Q: The target is a SinR family protein from Actinomycetes: MTAYLVSYDLKAPGKNYDSLIKYLKSHTNWWHHLGSTWVIVTNLSATQLRDGIAEHADDNDKFLVVKSGGIGAWSGFSTEGSEWLRKQL

The starting antibody Fv, numbered sequentially along each chain, is: VH: QVHLVQSGSELKKPGASVKVSCKASGYSLTDLEIKWVRQAPGQGLEWMGWIEAEEGKQAYAQGFTGRFVFSLDTSVDTAFLEISSLKTEDTGIYYCATNEPSSSGRAIRPARGPAVWGRGTLVTVSS VL: QSVLTQPPSASGTPGQSVNISCSGSSSDFPIRPVYWYQQLPGTAPKLLIYRNDKRHSGVPDRFSGSKSDTSASLAISGLRSEDEADYYCATPILTIYLLLFGGGTKLTVL

A: All structures and binding effects here are model predictions, not experimental findings.

Q: VL L94 rests on target Y23, VL T95 grazes target S26, H27 and L44, and VL Y97 lies against L44. Tighter or looser binding after VL L94F/T95N/Y97H?

A: Tighter, as predicted, making this the running best. VL F94 reaches target Y23, S26 and H56, VL N95 hydrogen-bonds to the S26 backbone and meets H27, and VL H97 adds a hydrogen bond to target Q48. Broader coverage probably helps, though no single mutation can be credited.

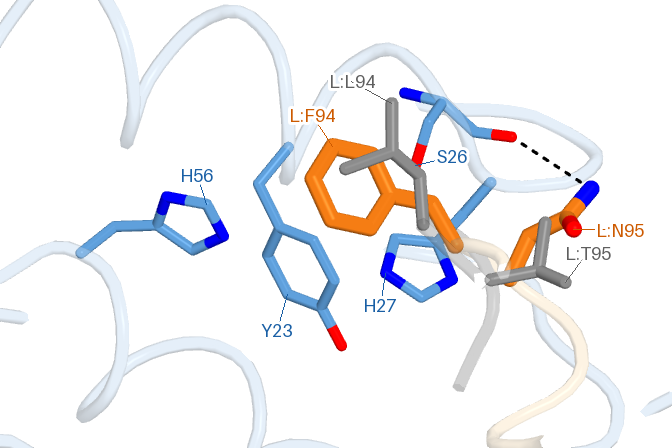
VL L94F/T95N near target Y23, S26, H27 and H56, with old side chains gray, new ones orange and target residues blue. Here and below, any dashes link polar atoms that lie close in one sampled model; the text goes by what most predictions agree on, which may be fewer bonds.

Q: VH E33 hydrogen-bonds to target Q48, VH E52 touches target S45, and VL N95 bonds to target S26. What's the binding outcome of VH E33I/E52Q with VL N95D?

A: A large predicted reduction, with no reliable pose. Isoleucine cannot hydrogen-bond to Q48, which is one possible cause.

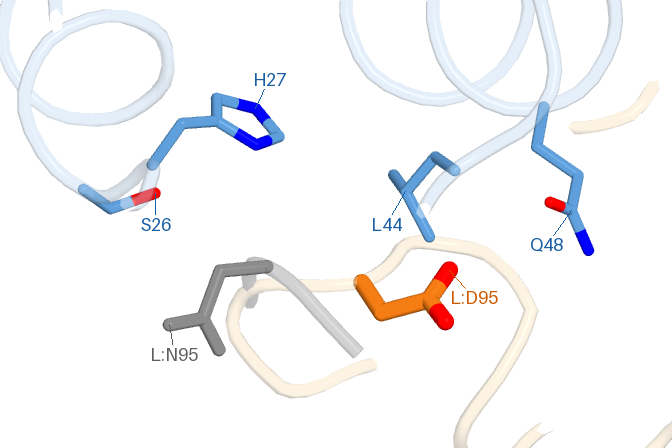
VL N95D, laid onto the earlier pose, near target S26 and H27.

Q: How would you describe the impact of VH E33S alone, at that target Q48 contact?

A: Strongly negative, by prediction. The placement becomes uncertain, and serine is probably too short to stand in for glutamate.

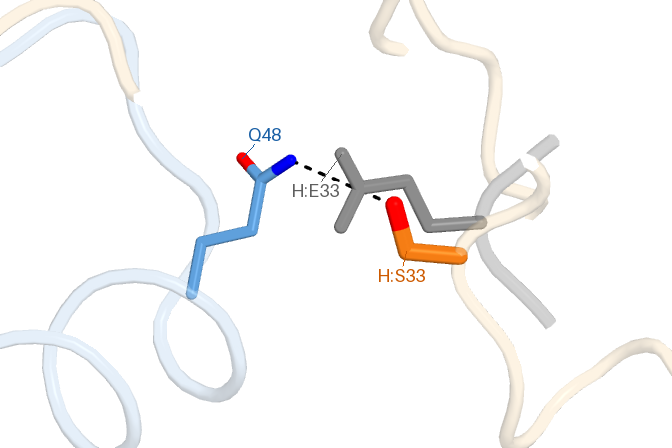
VH E33S beside target Q48.

Q: VH E55 hydrogen-bonds to target Y4 and the A46 backbone, and touches S45. Does VH E55F hurt binding?

A: Yes, it is predicted to, and no dependable pose emerges. Phenylalanine can make neither hydrogen bond, suggesting this spot needs a polar group.

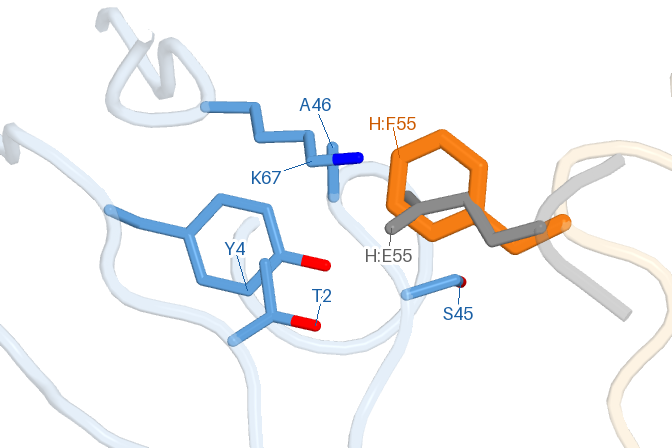
VH E55F near target Y4, S45 and A46.

Q: VH E54 hydrogen-bonds to target T47, VH R106 has no lasting contact, and VL P33 leans on target E55. Does VH E54T/R106E with VL P33E improve binding, or is it a liability?

A: It's a predicted liability. The pose is unresolved, but placing a glutamate beside target E55 could cause repulsion.

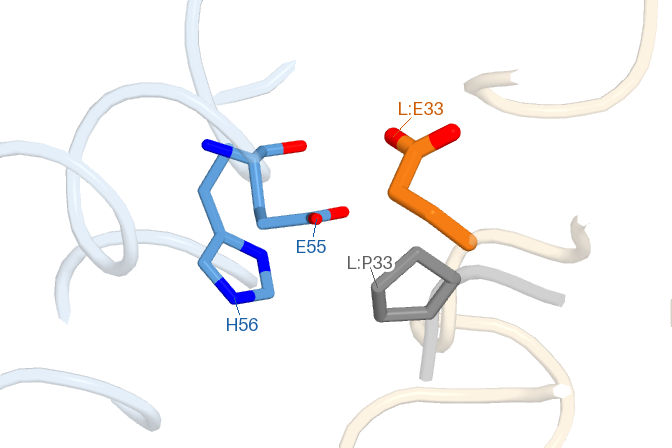
VL P33E near target E55 and H56.

Q: VH W50 lies against target Q48, VH K57 hydrogen-bonds to target T2, Y4 and the N43 and L44 backbone, and VL F94 covers target Y23, S26 and H56. What is the expected outcome of VH W50T/K57Y with VL F94R?

A: Probably much diminished binding, without a trustworthy pose. Two aromatic surfaces and the lysine's amino group go together, so the cause is unclear.

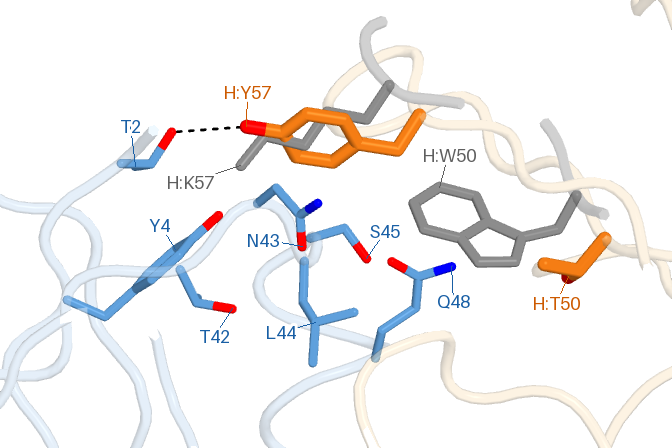
VH W50T/K57Y near target T2, Y4, N43, L44 and Q48.

Q: VL I31 sits against target S19 and K22. Tighter or looser after VL I31L?

A: Neither, really, in the prediction, so isoleucine stays. Leucine touches the same residues, and either similarly sized hydrophobic side chain seems to serve.

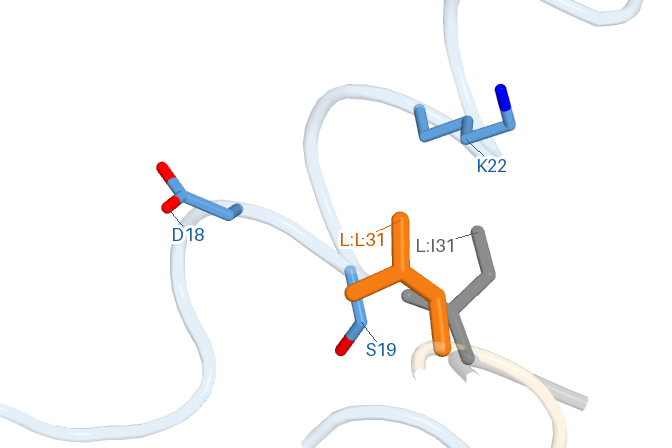
VL I31L beside target S19 and K22.

Q: VH W50 contacts target Q48, VL P33 contacts target E55, and VL P92 has no regular partner. What's the binding outcome of VH W50F with VL P33V/P92V?

A: A steep computed reduction, with no clear pose. A smaller ring may support Q48 less well, or removing the prolines may loosen the loops.

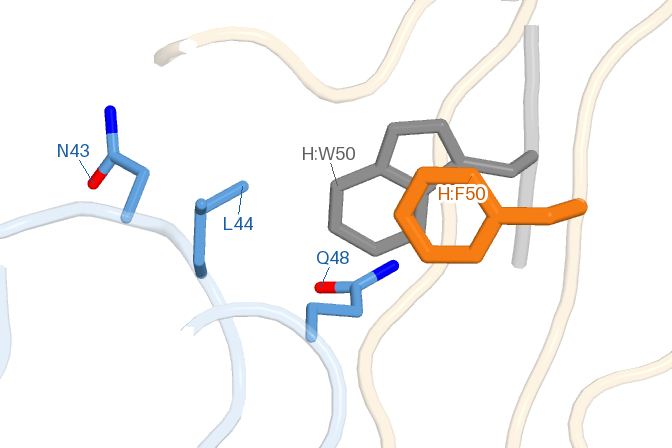
VH W50F near target L44 and Q48.

Q: VH A111 touches target D51, VL F94 spans target Y23, S26 and H56, and VL N95 meets S26 and H27. How would you describe the impact of VH A111P with VL F94Y/N95P?

A: Positive, by prediction, and this becomes the running best. VL Y94 hydrogen-bonds to target H56, plausibly through its added hydroxyl. VH P111 keeps the D51 contact and VL P95 keeps H27, both perhaps stiffening their loops. VL H97 switches its hydrogen bond from target Q48 to Y23.

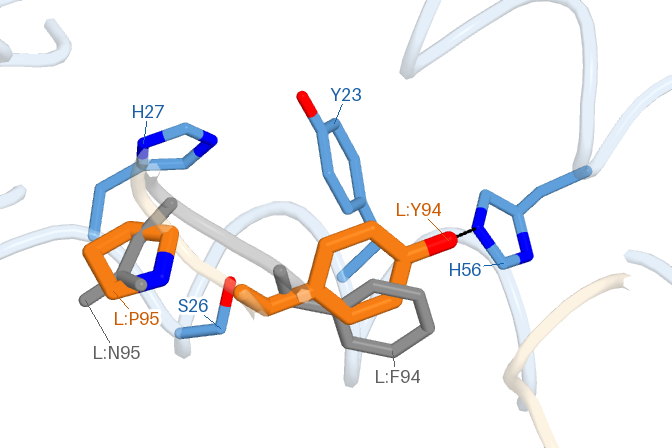
VL F94Y/N95P near target Y23, S26, H27 and H56.

Q: VH A107 brushes target R50, VH P110 brushes target D59, and VL P95 rests on target H27. Does VH A107R/P110K with VL P95G hurt binding?

A: Yes, in the model. VH K110 bonds to the target D58 backbone and meets D59, but VH R107 finds no stable partner and VL G95 only skims the surface. Added loop flexibility may outweigh the new contacts.

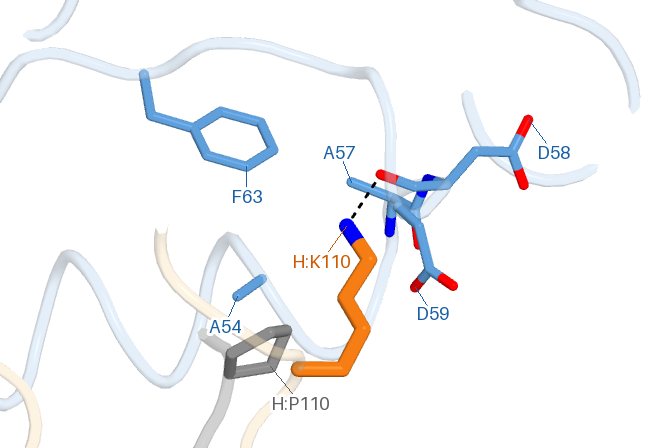
VH P110K near target D58 and D59.

Q: Does VL P95G alone, at the target H27 contact, improve binding, or is it a liability?

A: It's a predicted liability. Glycine loses H27, and nearby VL H97 loses target Y23. Proline probably supplies both a contact surface and a useful loop shape.

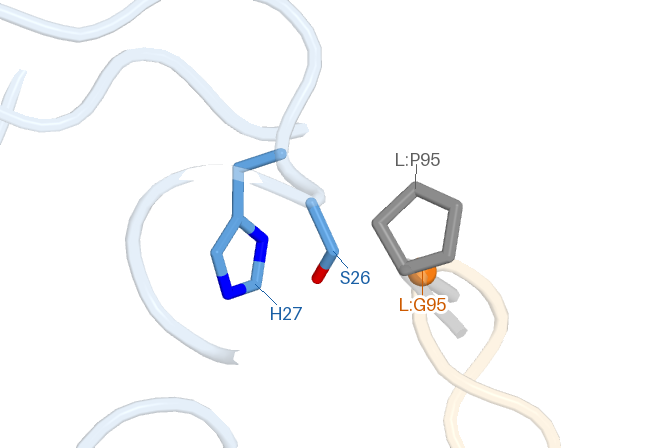
VL P95G beside target S26 and H27.

Q: VH P101 makes no consistent contact with the target. What is the expected outcome of VH P101Y?

A: Probably improved binding, and it becomes the running best. Tyrosine lies against target D51 and hydrogen-bonds to it, apparently bridging a gap proline cannot. Salt bridges also form from VH E55 to target K67 and from VL R51 to target E55.

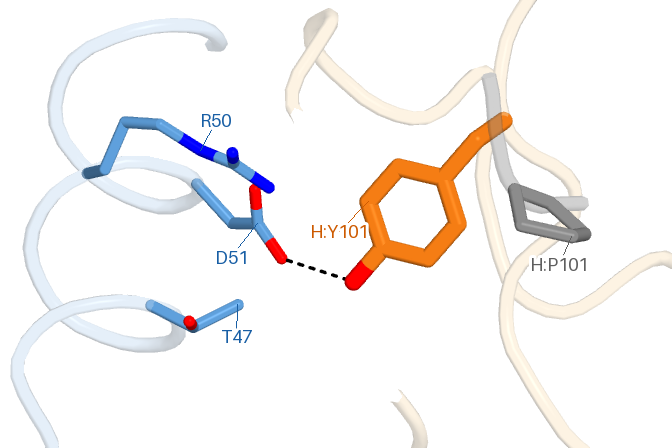
VH P101Y near target T47, R50 and D51, with the old binder laid onto the new pose.

Q: VH E33 still hydrogen-bonds to target Q48. Tighter or looser after VH E33S in this background?

A: Looser, the model predicts, though less drastically than before. Serine scarcely reaches Q48, and VH E52 moving into contact with it evidently doesn't compensate.

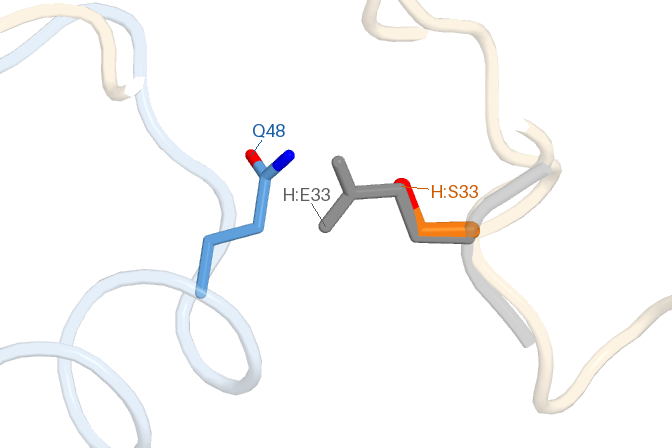
VH E33S beside target Q48.

Q: VH K57 bonds to target T2, Y4 and the L44 backbone, VH I108 grazes target R50, and VL Y94 engages target Y23 and H56. What's the binding outcome of VH K57I/I108S with VL Y94S?

A: A predicted reduction. VH I57 touches target L44 and S45 without hydrogen bonds, VL S94 keeps only Y23, and VH S108 still grazes R50. The lost hydrogen bonds probably matter.

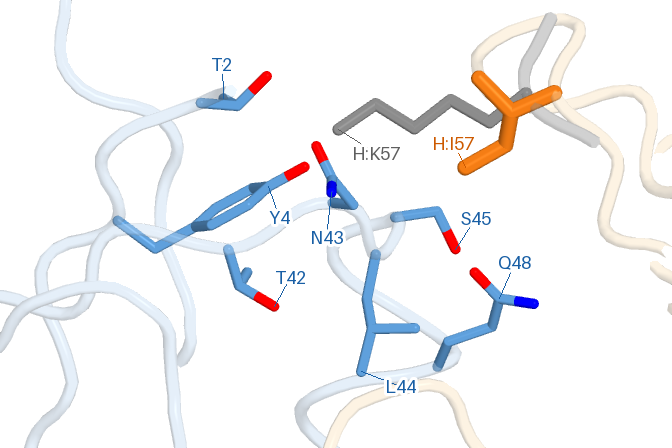
VH K57I near target T2, Y4, L44 and S45.

Q: VH E54 hydrogen-bonds to target S45 and T47, VL Y35 to target E55, and VL Y94 to target H56. How would you describe the impact of VH E54N with VL Y35R/Y94H?

A: Strongly negative, by prediction. VL R35 gains a salt bridge to target E55, but VL R51 loses its own. VH N54 hardly reaches T47, and VL H94 touches Y23 and S26 but misses H56. The shorter side chains may simply fall short of their partners.

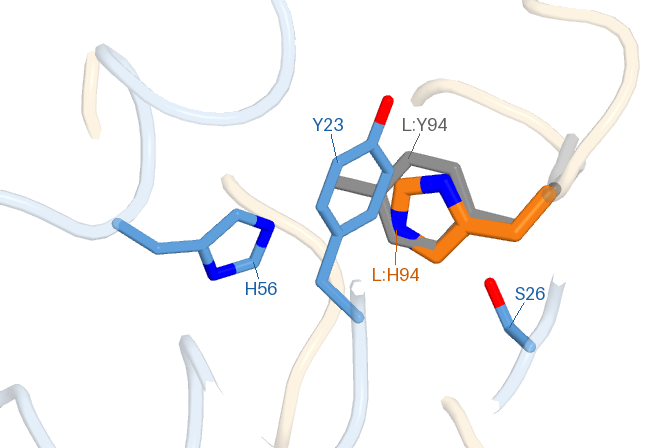
VL Y94H near target Y23, S26 and H56.

Q: VH E33 bonds to target Q48, VH E52 touches target S45, and VH Y101 bonds to target D51. Does VH E33L/E52V/Y101F hurt binding?

A: Yes, it is expected to. VH L33 touches Q48 without a hydrogen bond, VH V52 makes only glancing contact, and VH F101 leaves D51. That hints that the tyrosine's hydroxyl matters, though it isn't tested alone.

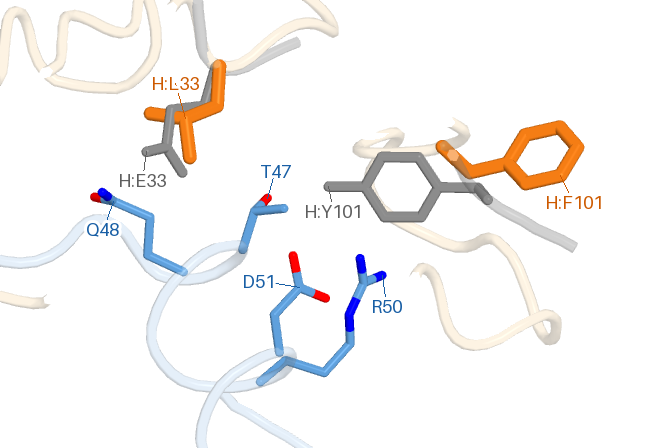
VH E33L/Y101F near target Q48 and D51.

Q: Which design is best overall?

A: The one carrying VH P101Y/A111P and VL L94Y/T95P/Y97H. Its predicted binding is far better than the start's, with moderate confidence in the interface: VH: QVHLVQSGSELKKPGASVKVSCKASGYSLTDLEIKWVRQAPGQGLEWMGWIEAEEGKQAYAQGFTGRFVFSLDTSVDTAFLEISSLKTEDTGIYYCATNEYSSSGRAIRPPRGPAVWGRGTLVTVSS VL: QSVLTQPPSASGTPGQSVNISCSGSSSDFPIRPVYWYQQLPGTAPKLLIYRNDKRHSGVPDRFSGSKSDTSASLAISGLRSEDEADYYCATPIYPIHLLLFGGGTKLTVL

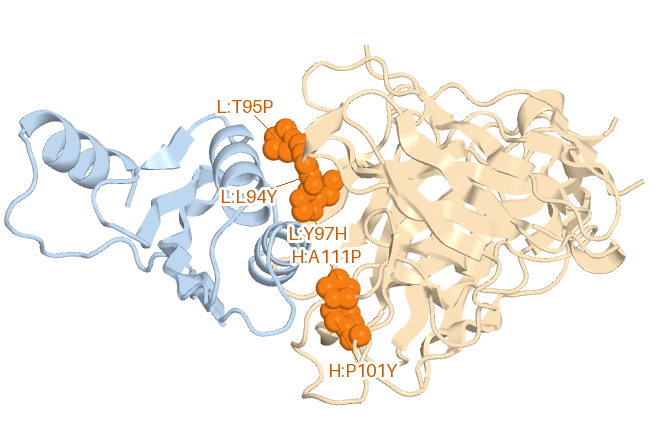
The final complex, target pale blue and binder pale orange, with side chains that differ from the start as orange spheres.

Q: What does this target want from a binder?

A: The predictions favor polar side chains long enough to reach their partners. Single mutations support glutamate at VH 33 for target Q48, glutamate at VH 55 for target Y4 and K67, tyrosine at VH 101 for target D51, and proline at VL 95 against target H27.

Combined mutations suggest, less firmly, keeping VH W50 against target Q48, VH E54 at target S45 and T47, VH K57 at target T2 and Y4, and VL Y94 with VL H97 around target Y23 and H56. VL Y35 and VL R51 complement acidic target E55, and VL 31 accepts isoleucine or leucine. The predictions disfavor shortening the hydrogen-bonding side chains, swapping them for purely hydrophobic ones, or putting glycine at VL 95.